# Reading a minibinder interface on MraZ

The binder covers a patch of MraZ, a transcriptional regulator from Inquilinus, where strands meet loops and nonpolar side chains lie beside charged ones. Everything described here, structures and outcomes alike, is a model's prediction and remains untested by experiment.

Target sequence: MALFTSTYVNKVDRKGRVSVPAGFRAALDAAGAGLVYVKPNHGLGAVDGLSEAWMEQIQTRIDELDIYSEERVALETREFAETTRLPLDPEGRMILPKELMATAGITDQATFVGLGRYFQVWEPARFEEHKKRQVAAAETLTLPKPGGRVGGGT

Starting minibinder, 70 residues: HHETEAEVQARLRRAERELEDSSRQIKEEKASGDIDEALLERLEDRKTGAMYAIEAAWKDLPQARRRAAQ

Backbone model:
Amino acid sequence: MALFTSTYVNKVDRKGRVSVPAGFRAALDAAGAGLVYVKPNHGLGAVDGLSEAWMEQIQTRIDELDIYSEERVALETREFAETTRLPLDPEGRMILPKELMATAGITDQATFVGLGRYFQVWEPARFEEHKKRQVAAAETLTLPKPGGRVGGGT
Amino acid sequence: HHETEAEVQARLRRAERELEDSSRQIKEEKASGDIDEALLERLEDRKTGAMYAIEAAWKDLPQARRRAAQ
């Protein structure tokens, strides 16, 4: 299972064309399609970059909810309604929709940050400030023990 | 006025072919000893258009399938 790691800054042209880092393309290519899913992260002011496999996992988790519940509708809206499937060209470039660029404040440069099972695309200065906060917050955290129970705790 | 699933798939295949063709021509032009920068820019615009067309066809395909299944 391929992971998204490291941080890269790439130029964005006037049409929103931007290269996806090669390592990120390799992780996306586990699905073999030359595509990426993107959606706004309104809380952070950034763009989430997602694989098809990750989207299928999200759908599988949503399917565990009552088909008629308001919780399911809200999650479907958040996870799918604003999500766009983008092709990658043979050189690994995508065209970021202008709406997502506006949400993230992206103009002529974009920071790609790998976060394990997904990545994010940020305006570079916003990410540097975000990173400072996350590094500070993580100083007191420890990873869960291997082989322990996952999810709700026991 | 609604496209059938087959019509959307044909449009998608055409866009994918255009993406491949424009990308190949860009590679060929960059490898030439006499690069035509204006041609290269036009080829990049063709590639961008193909990528938009793929995106549009992907958006339309589920809707065409739902109409056929009714």

The target's strands contribute Arg17, Thr84 to Leu86, and Arg93 to Ile95, while its loops supply Lys15, Leu35 and Pro87 to Glu91. The binder meets them with helix 1 (including positions 19 to 30) and helix 2 (including 44 to 58). Every change is to the binder. Each mutant is built from and compared with the baseline, the best design so far.

## M51I and Y52K

In helix 2, Met51 rests against target Pro87, Asp89, Met94 and Ile95, and Tyr52 touches Ile95. The mutant ranks far lower than the starting design, and the model cannot place it reliably. A shorter, branched isoleucine and a charged lysine may both cover this largely nonpolar patch poorly.

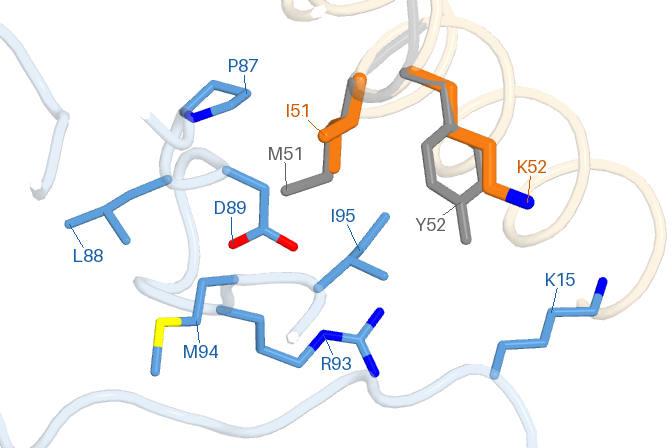
M51I and Y52K overlaid on the baseline pose near Pro87, Met94 and Ile95, with old side chains gray, new ones orange and target residues blue. The close-ups each come from a single predicted structure, whose polar contacts are dashed; some don't hold up in repeat predictions, and the text doesn't count them.

## L19H and E44H

Leu19, in helix 1, lies against target Asp89 and Pro90, while Glu44, in helix 2, forms salt bridges with Arg17 and Arg93. Predicted binding is greatly reduced, with no dependable pose. Histidine is more polar than leucine and lacks glutamate's negative charge, so either change could be responsible.

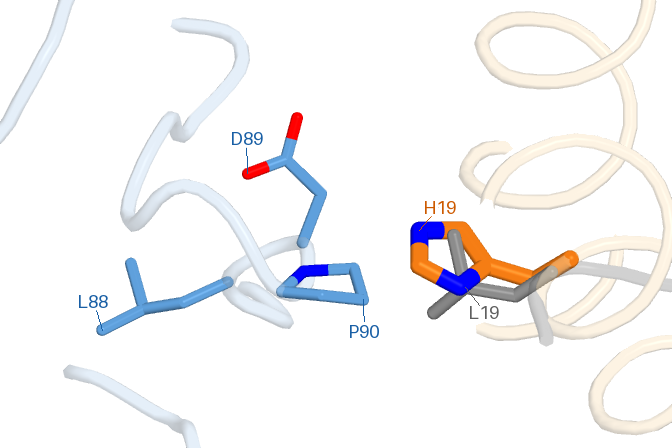
L19H overlaid on the baseline pose beside target Leu88, Asp89 and Pro90.

## M51Y and E55Q

Met51 sits among target Pro87, Asp89, Met94 and Ile95, and Glu55, a helical turn away, touches Thr84. This mutant ranks better and becomes the baseline.

Tyr51 keeps contact with Pro87, Met94 and Ile95 and hydrogen-bonds to the backbone of Pro87 and Ile95. Gln55 bonds to the Arg85 backbone and touches Pro87. Both can donate hydrogen bonds where the old side chains could not, which may explain their shared gain.

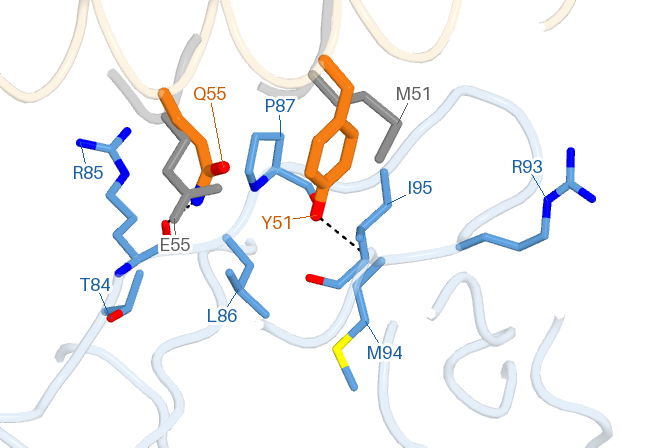
M51Y and E55Q with target Arg85, Pro87, Met94 and Ile95.

## E20I and E44Q

Glu20, in helix 1, touches target Pro90, and Glu44 pairs with Arg17 in the new baseline. The mutant scores far below it and has no trustworthy placement. Glutamine keeps glutamate's shape without its charge, so the missing salt bridge is a plausible cause, though Ile20 may contribute.

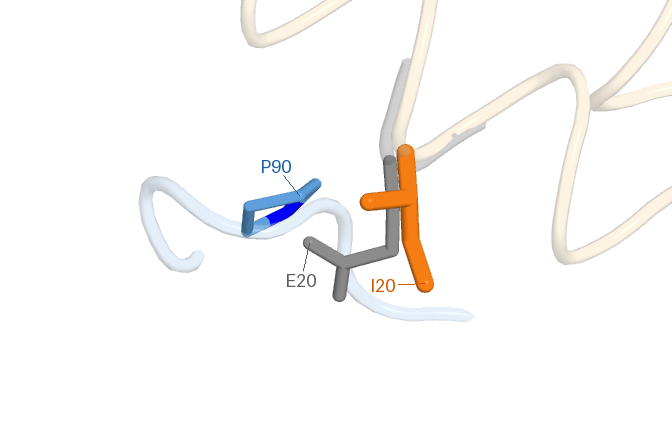
E20I overlaid on the baseline pose next to target Pro90.

## K27M and Y51E

Lys27, in helix 1, only grazes target Glu91, whereas Tyr51 contacts Pro87, Met94 and Ile95 and makes backbone hydrogen bonds. By the model, this mutant is far less likely to bind, and its pose is uncertain. Y51E is the stronger suspect because it replaces a well-seated ring with a charge on a nonpolar surface.

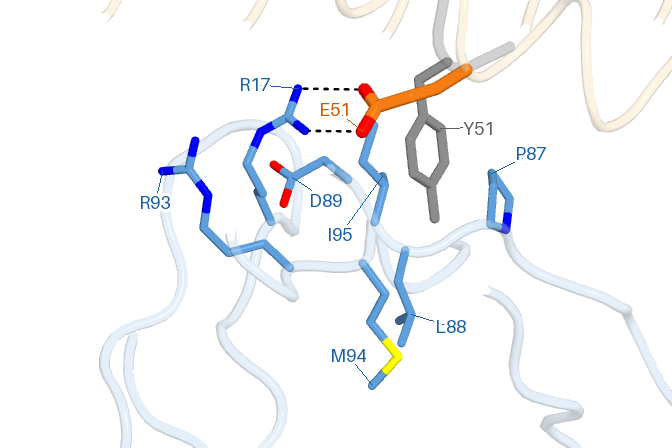
Y51E near target Pro87, Asp89, Met94 and Ile95.

## L19R and Y52L

Leu19 leans on target Asp89 and Pro90, and Tyr52 on Ile95. The pair ranks much worse, leaving no reliable pose. Arginine could in principle pair with Asp89, and leucine is still hydrophobic, but complementary chemistry may count for little if the shapes do not fit.

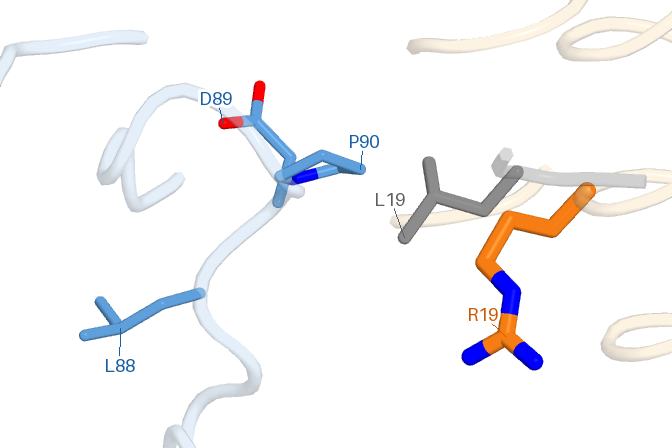
L19R beside target Leu88, Asp89 and Pro90.

## L19F and Y52E

The same binder positions change, Leu19 by target Asp89 and Pro90, and Tyr52 by Ile95. Predicted binding falls sharply, and the model finds no convincing placement. Glutamate is probably a poor neighbor for Ile95, but this mutant alone cannot separate the two changes.

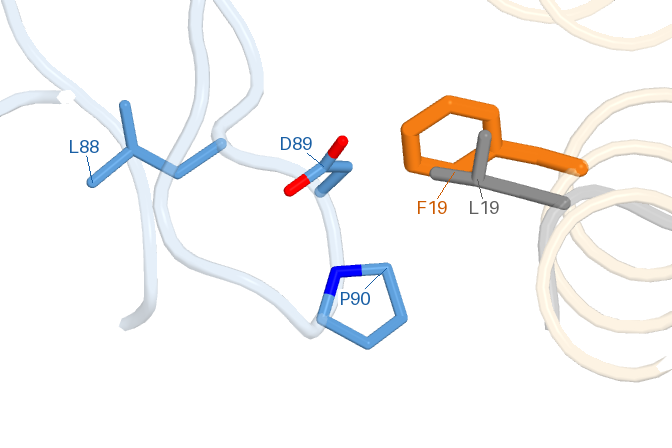
L19F alongside target Leu88, Asp89 and Pro90.

## L19F and K47W

Leu19 touches target Asp89 and Pro90. Lys47, in helix 2, forms salt bridges with Asp89 and Glu91 but sits near the like charges of Arg17 and Arg93. The mutant scores far above the baseline and replaces it.

Trp47 spreads across Arg17, Asp89, Arg93, Met94 and Ile95 and hydrogen-bonds to Asp89. It probably relieves repulsion while covering more surface. Phe19 lies along Pro87, Leu88 and Asp89. Elsewhere, binder Ser23 gains a hydrogen bond to Asp89, while Tyr51 loses its bond to Pro87.

Neither change is tested alone. Still, Phe19 is tolerated here, which points toward Y52E as the problem in the previous mutant.

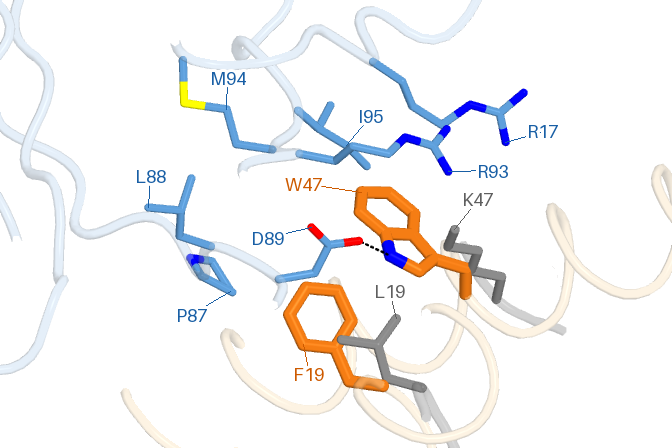
K47W and L19F with target Arg17, Pro87, Leu88, Asp89, Arg93 and Ile95.

## F19Q and K27E

Phe19 covers target Pro87 to Asp89, and Lys27 now forms a salt bridge with Glu91. This combination ranks far lower. Gln19 touches only Asp89, and Glu27 puts a negative charge beside Glu91. Binder Glu44 also loses its bridge to Arg93. Reduced packing and new repulsion probably add up.

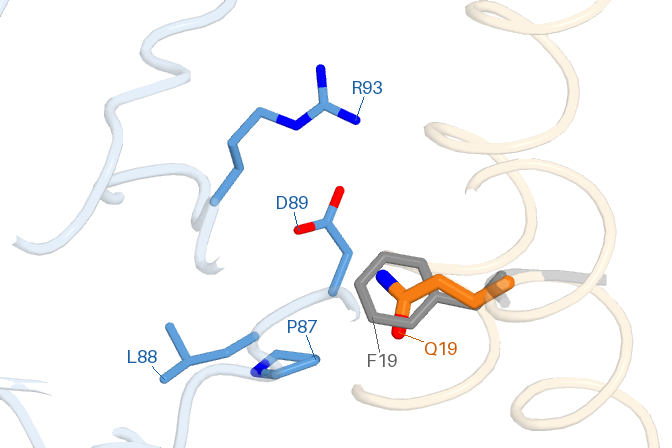
F19Q near target Pro87, Leu88 and Asp89.

## F19Y and Y52P

Phe19 rests on target Pro87 to Asp89, and Tyr52 on Ile95. The model finds this mutant much less likely to bind and cannot settle on a pose. Tyrosine adds only a hydroxyl, whereas proline removes an aromatic ring and a backbone hydrogen-bond donor within helix 2, making Y52P the likelier cause.

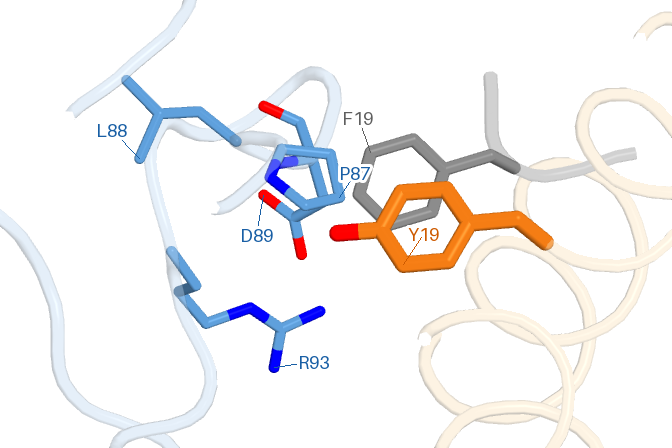
F19Y beside target Pro87, Leu88 and Asp89.

## E44D and Q55Y

Glu44 bridges target Arg17 and Arg93, while Gln55 bonds to the Arg85 backbone and touches Pro87. The mutant ranks worse. Asp44 keeps only the Arg17 bridge, perhaps because it is too short to reach both arginines. Tyr55 gives up glutamine's contacts for a hydrogen bond to Thr84, and the exchanges together apparently do not pay.

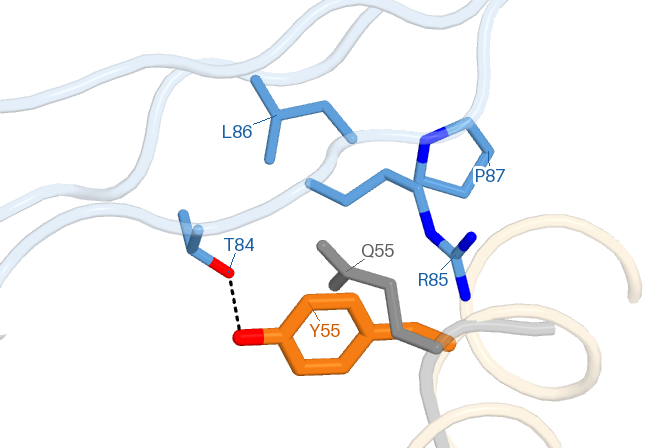
Q55Y with target Thr84, Arg85 and Pro87.

## K30E and Y51M

Lys30, in helix 1, is near the like charge of target Arg93. Tyr51 touches Pro87, Met94 and Ile95 and bonds to the Ile95 backbone. The result scores below the baseline.

Glu30 gains a salt bridge to Arg93, but binder Glu44 loses its own, so the arginine may simply switch partners. Met51 lacks both the Met94 contact and the backbone bond, consistent with tyrosine being the better fit.

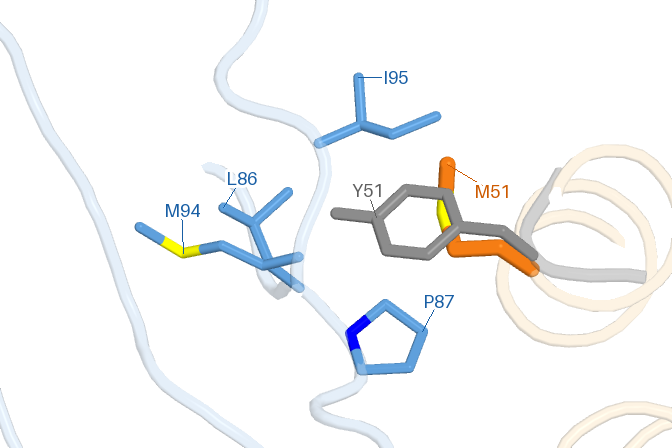
Y51M against target Pro87, Met94 and Ile95.

## S23L and E44K

Ser23, in helix 1, hydrogen-bonds to target Asp89, and Glu44 pairs with Arg17 and Arg93. Predicted binding is strongly reduced, and no reliable pose emerges. Leucine cannot make serine's bond and may crowd the loop, while lysine brings positive charge toward the arginines.

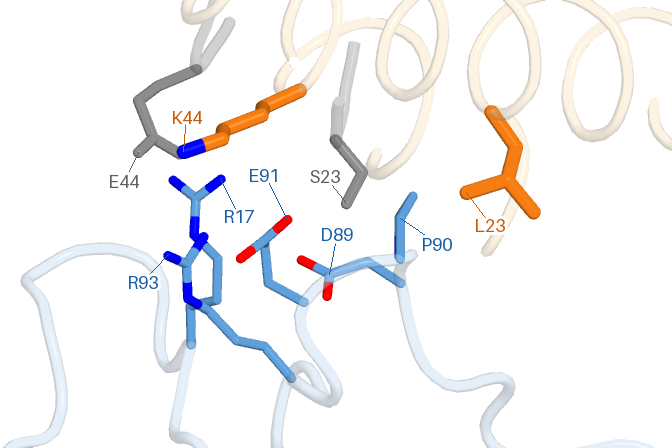
E44K and S23L near target Arg17, Asp89 and Arg93.

## F19L and E44W

Phe19 lies along target Pro87 to Asp89, and Glu44 engages Arg17 and Arg93. The mutant ranks far worse, with its placement unresolved. Leucine at 19 was compatible with earlier poses, so suspicion falls more on the bulky, uncharged Trp44.

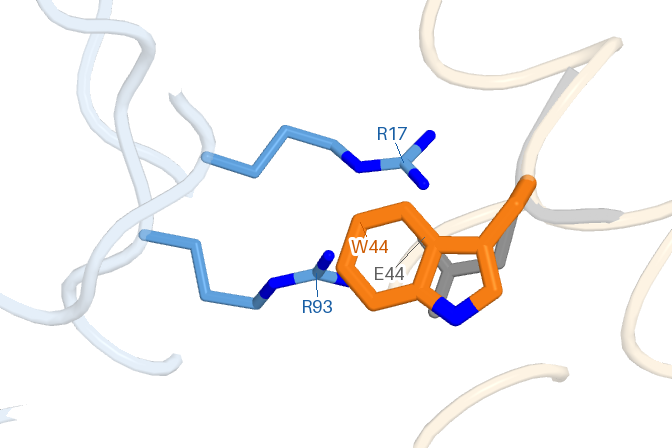
E44W overlaid on the baseline pose beside target Arg17 and Arg93.

## E44R and Y51F

Glu44 offsets the charge of target Arg17 and Arg93, and the Tyr51 hydroxyl can account for the bond to the Ile95 backbone. This mutant scores far below the baseline and lacks a dependable pose. Arg44 would face like charges and Phe51 has no hydroxyl, but their separate costs are unknown.

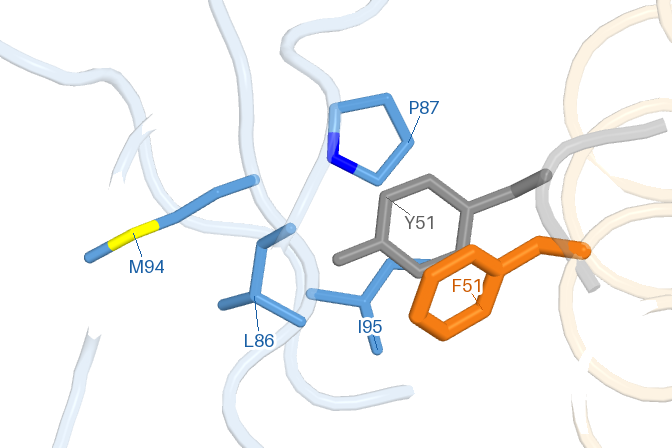
Y51F near target Pro87, Met94 and Ile95.

## F19L and Y51L

Phe19 and Tyr51 both touch target Pro87, with Phe19 extending to Leu88 and Asp89, and Tyr51 to Met94 and Ile95. Binding becomes far less likely by the model, which cannot place the mutant with confidence. Both leucines are hydrophobic, so the loss suggests that ring size, the tyrosine's hydrogen bond or both matter.

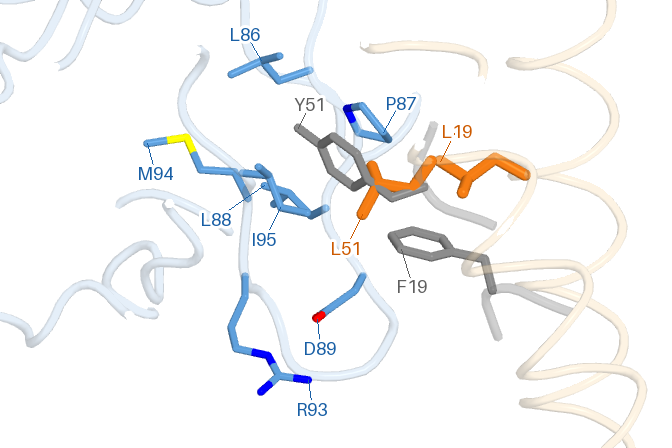
Y51L and F19L around target Pro87, Leu88, Met94 and Ile95.

## E44K and I54L

Glu44 forms salt bridges with target Arg17 and Arg93, and Ile54, in helix 2, touches Pro87. The mutant ranks lower. Leu54 keeps the Pro87 contact, but Lys44 retains only a backbone hydrogen bond with Arg17, so the lost bridges are the likely cost. Because a pose survives here, E44K alone probably does not explain the larger drop seen with S23L.

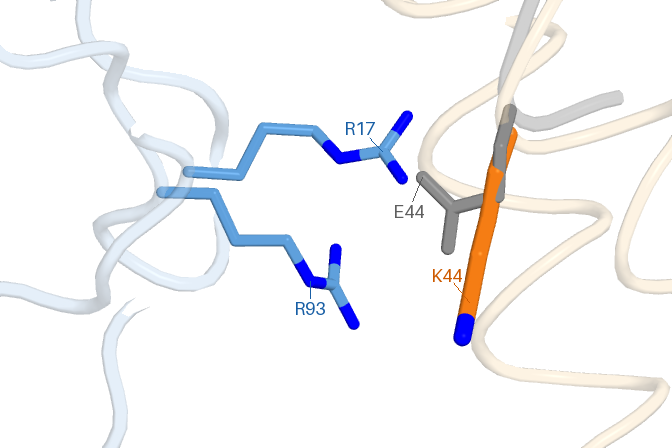
E44K beside target Arg17 and Arg93.

## The best design

The best design carries M51Y, E55Q, L19F and K47W. It ranks far above the start, and its predicted interface is confident.

Final sequence: HHETEAEVQARLRRAEREFEDSSRQIKEEKASGDIDEALLERLEDRWTGAYYAIQAAWKDLPQARRRAAQ

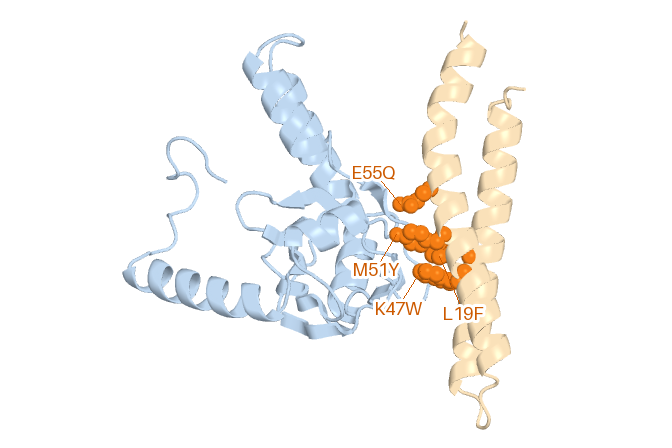
The whole final complex, with the target pale blue, the binder pale orange and side chains that differ from the start as orange spheres.

## What this target wants

The predictions favor aromatic side chains over the target's Pro87 to Ile95 stretch. Binder Phe19 follows the loop, while Trp47 and Tyr51 cover Met94 and Ile95 and hydrogen-bond to Asp89 and the Ile95 backbone, respectively. Tyr52 also touches Ile95, and every mutant replacing it loses a reliable pose. Ile54 rests on Pro87, and Trp58, which is never varied, covers Leu35 and Arg85 to Pro87.

Around this core, the model favors matched polar partners: glutamate at 44 for target Arg17 and Arg93, serine at 23 for Asp89, lysine at 27 for Glu91 and glutamine at 55 for the Arg85 backbone.

The predictions argue against shortening Glu44 or removing or reversing its charge, shrinking the aromatic residues, placing charges at 51 or 52, and putting proline in helix 2. Since every mutant carries two changes, these preferences for individual positions remain inferences.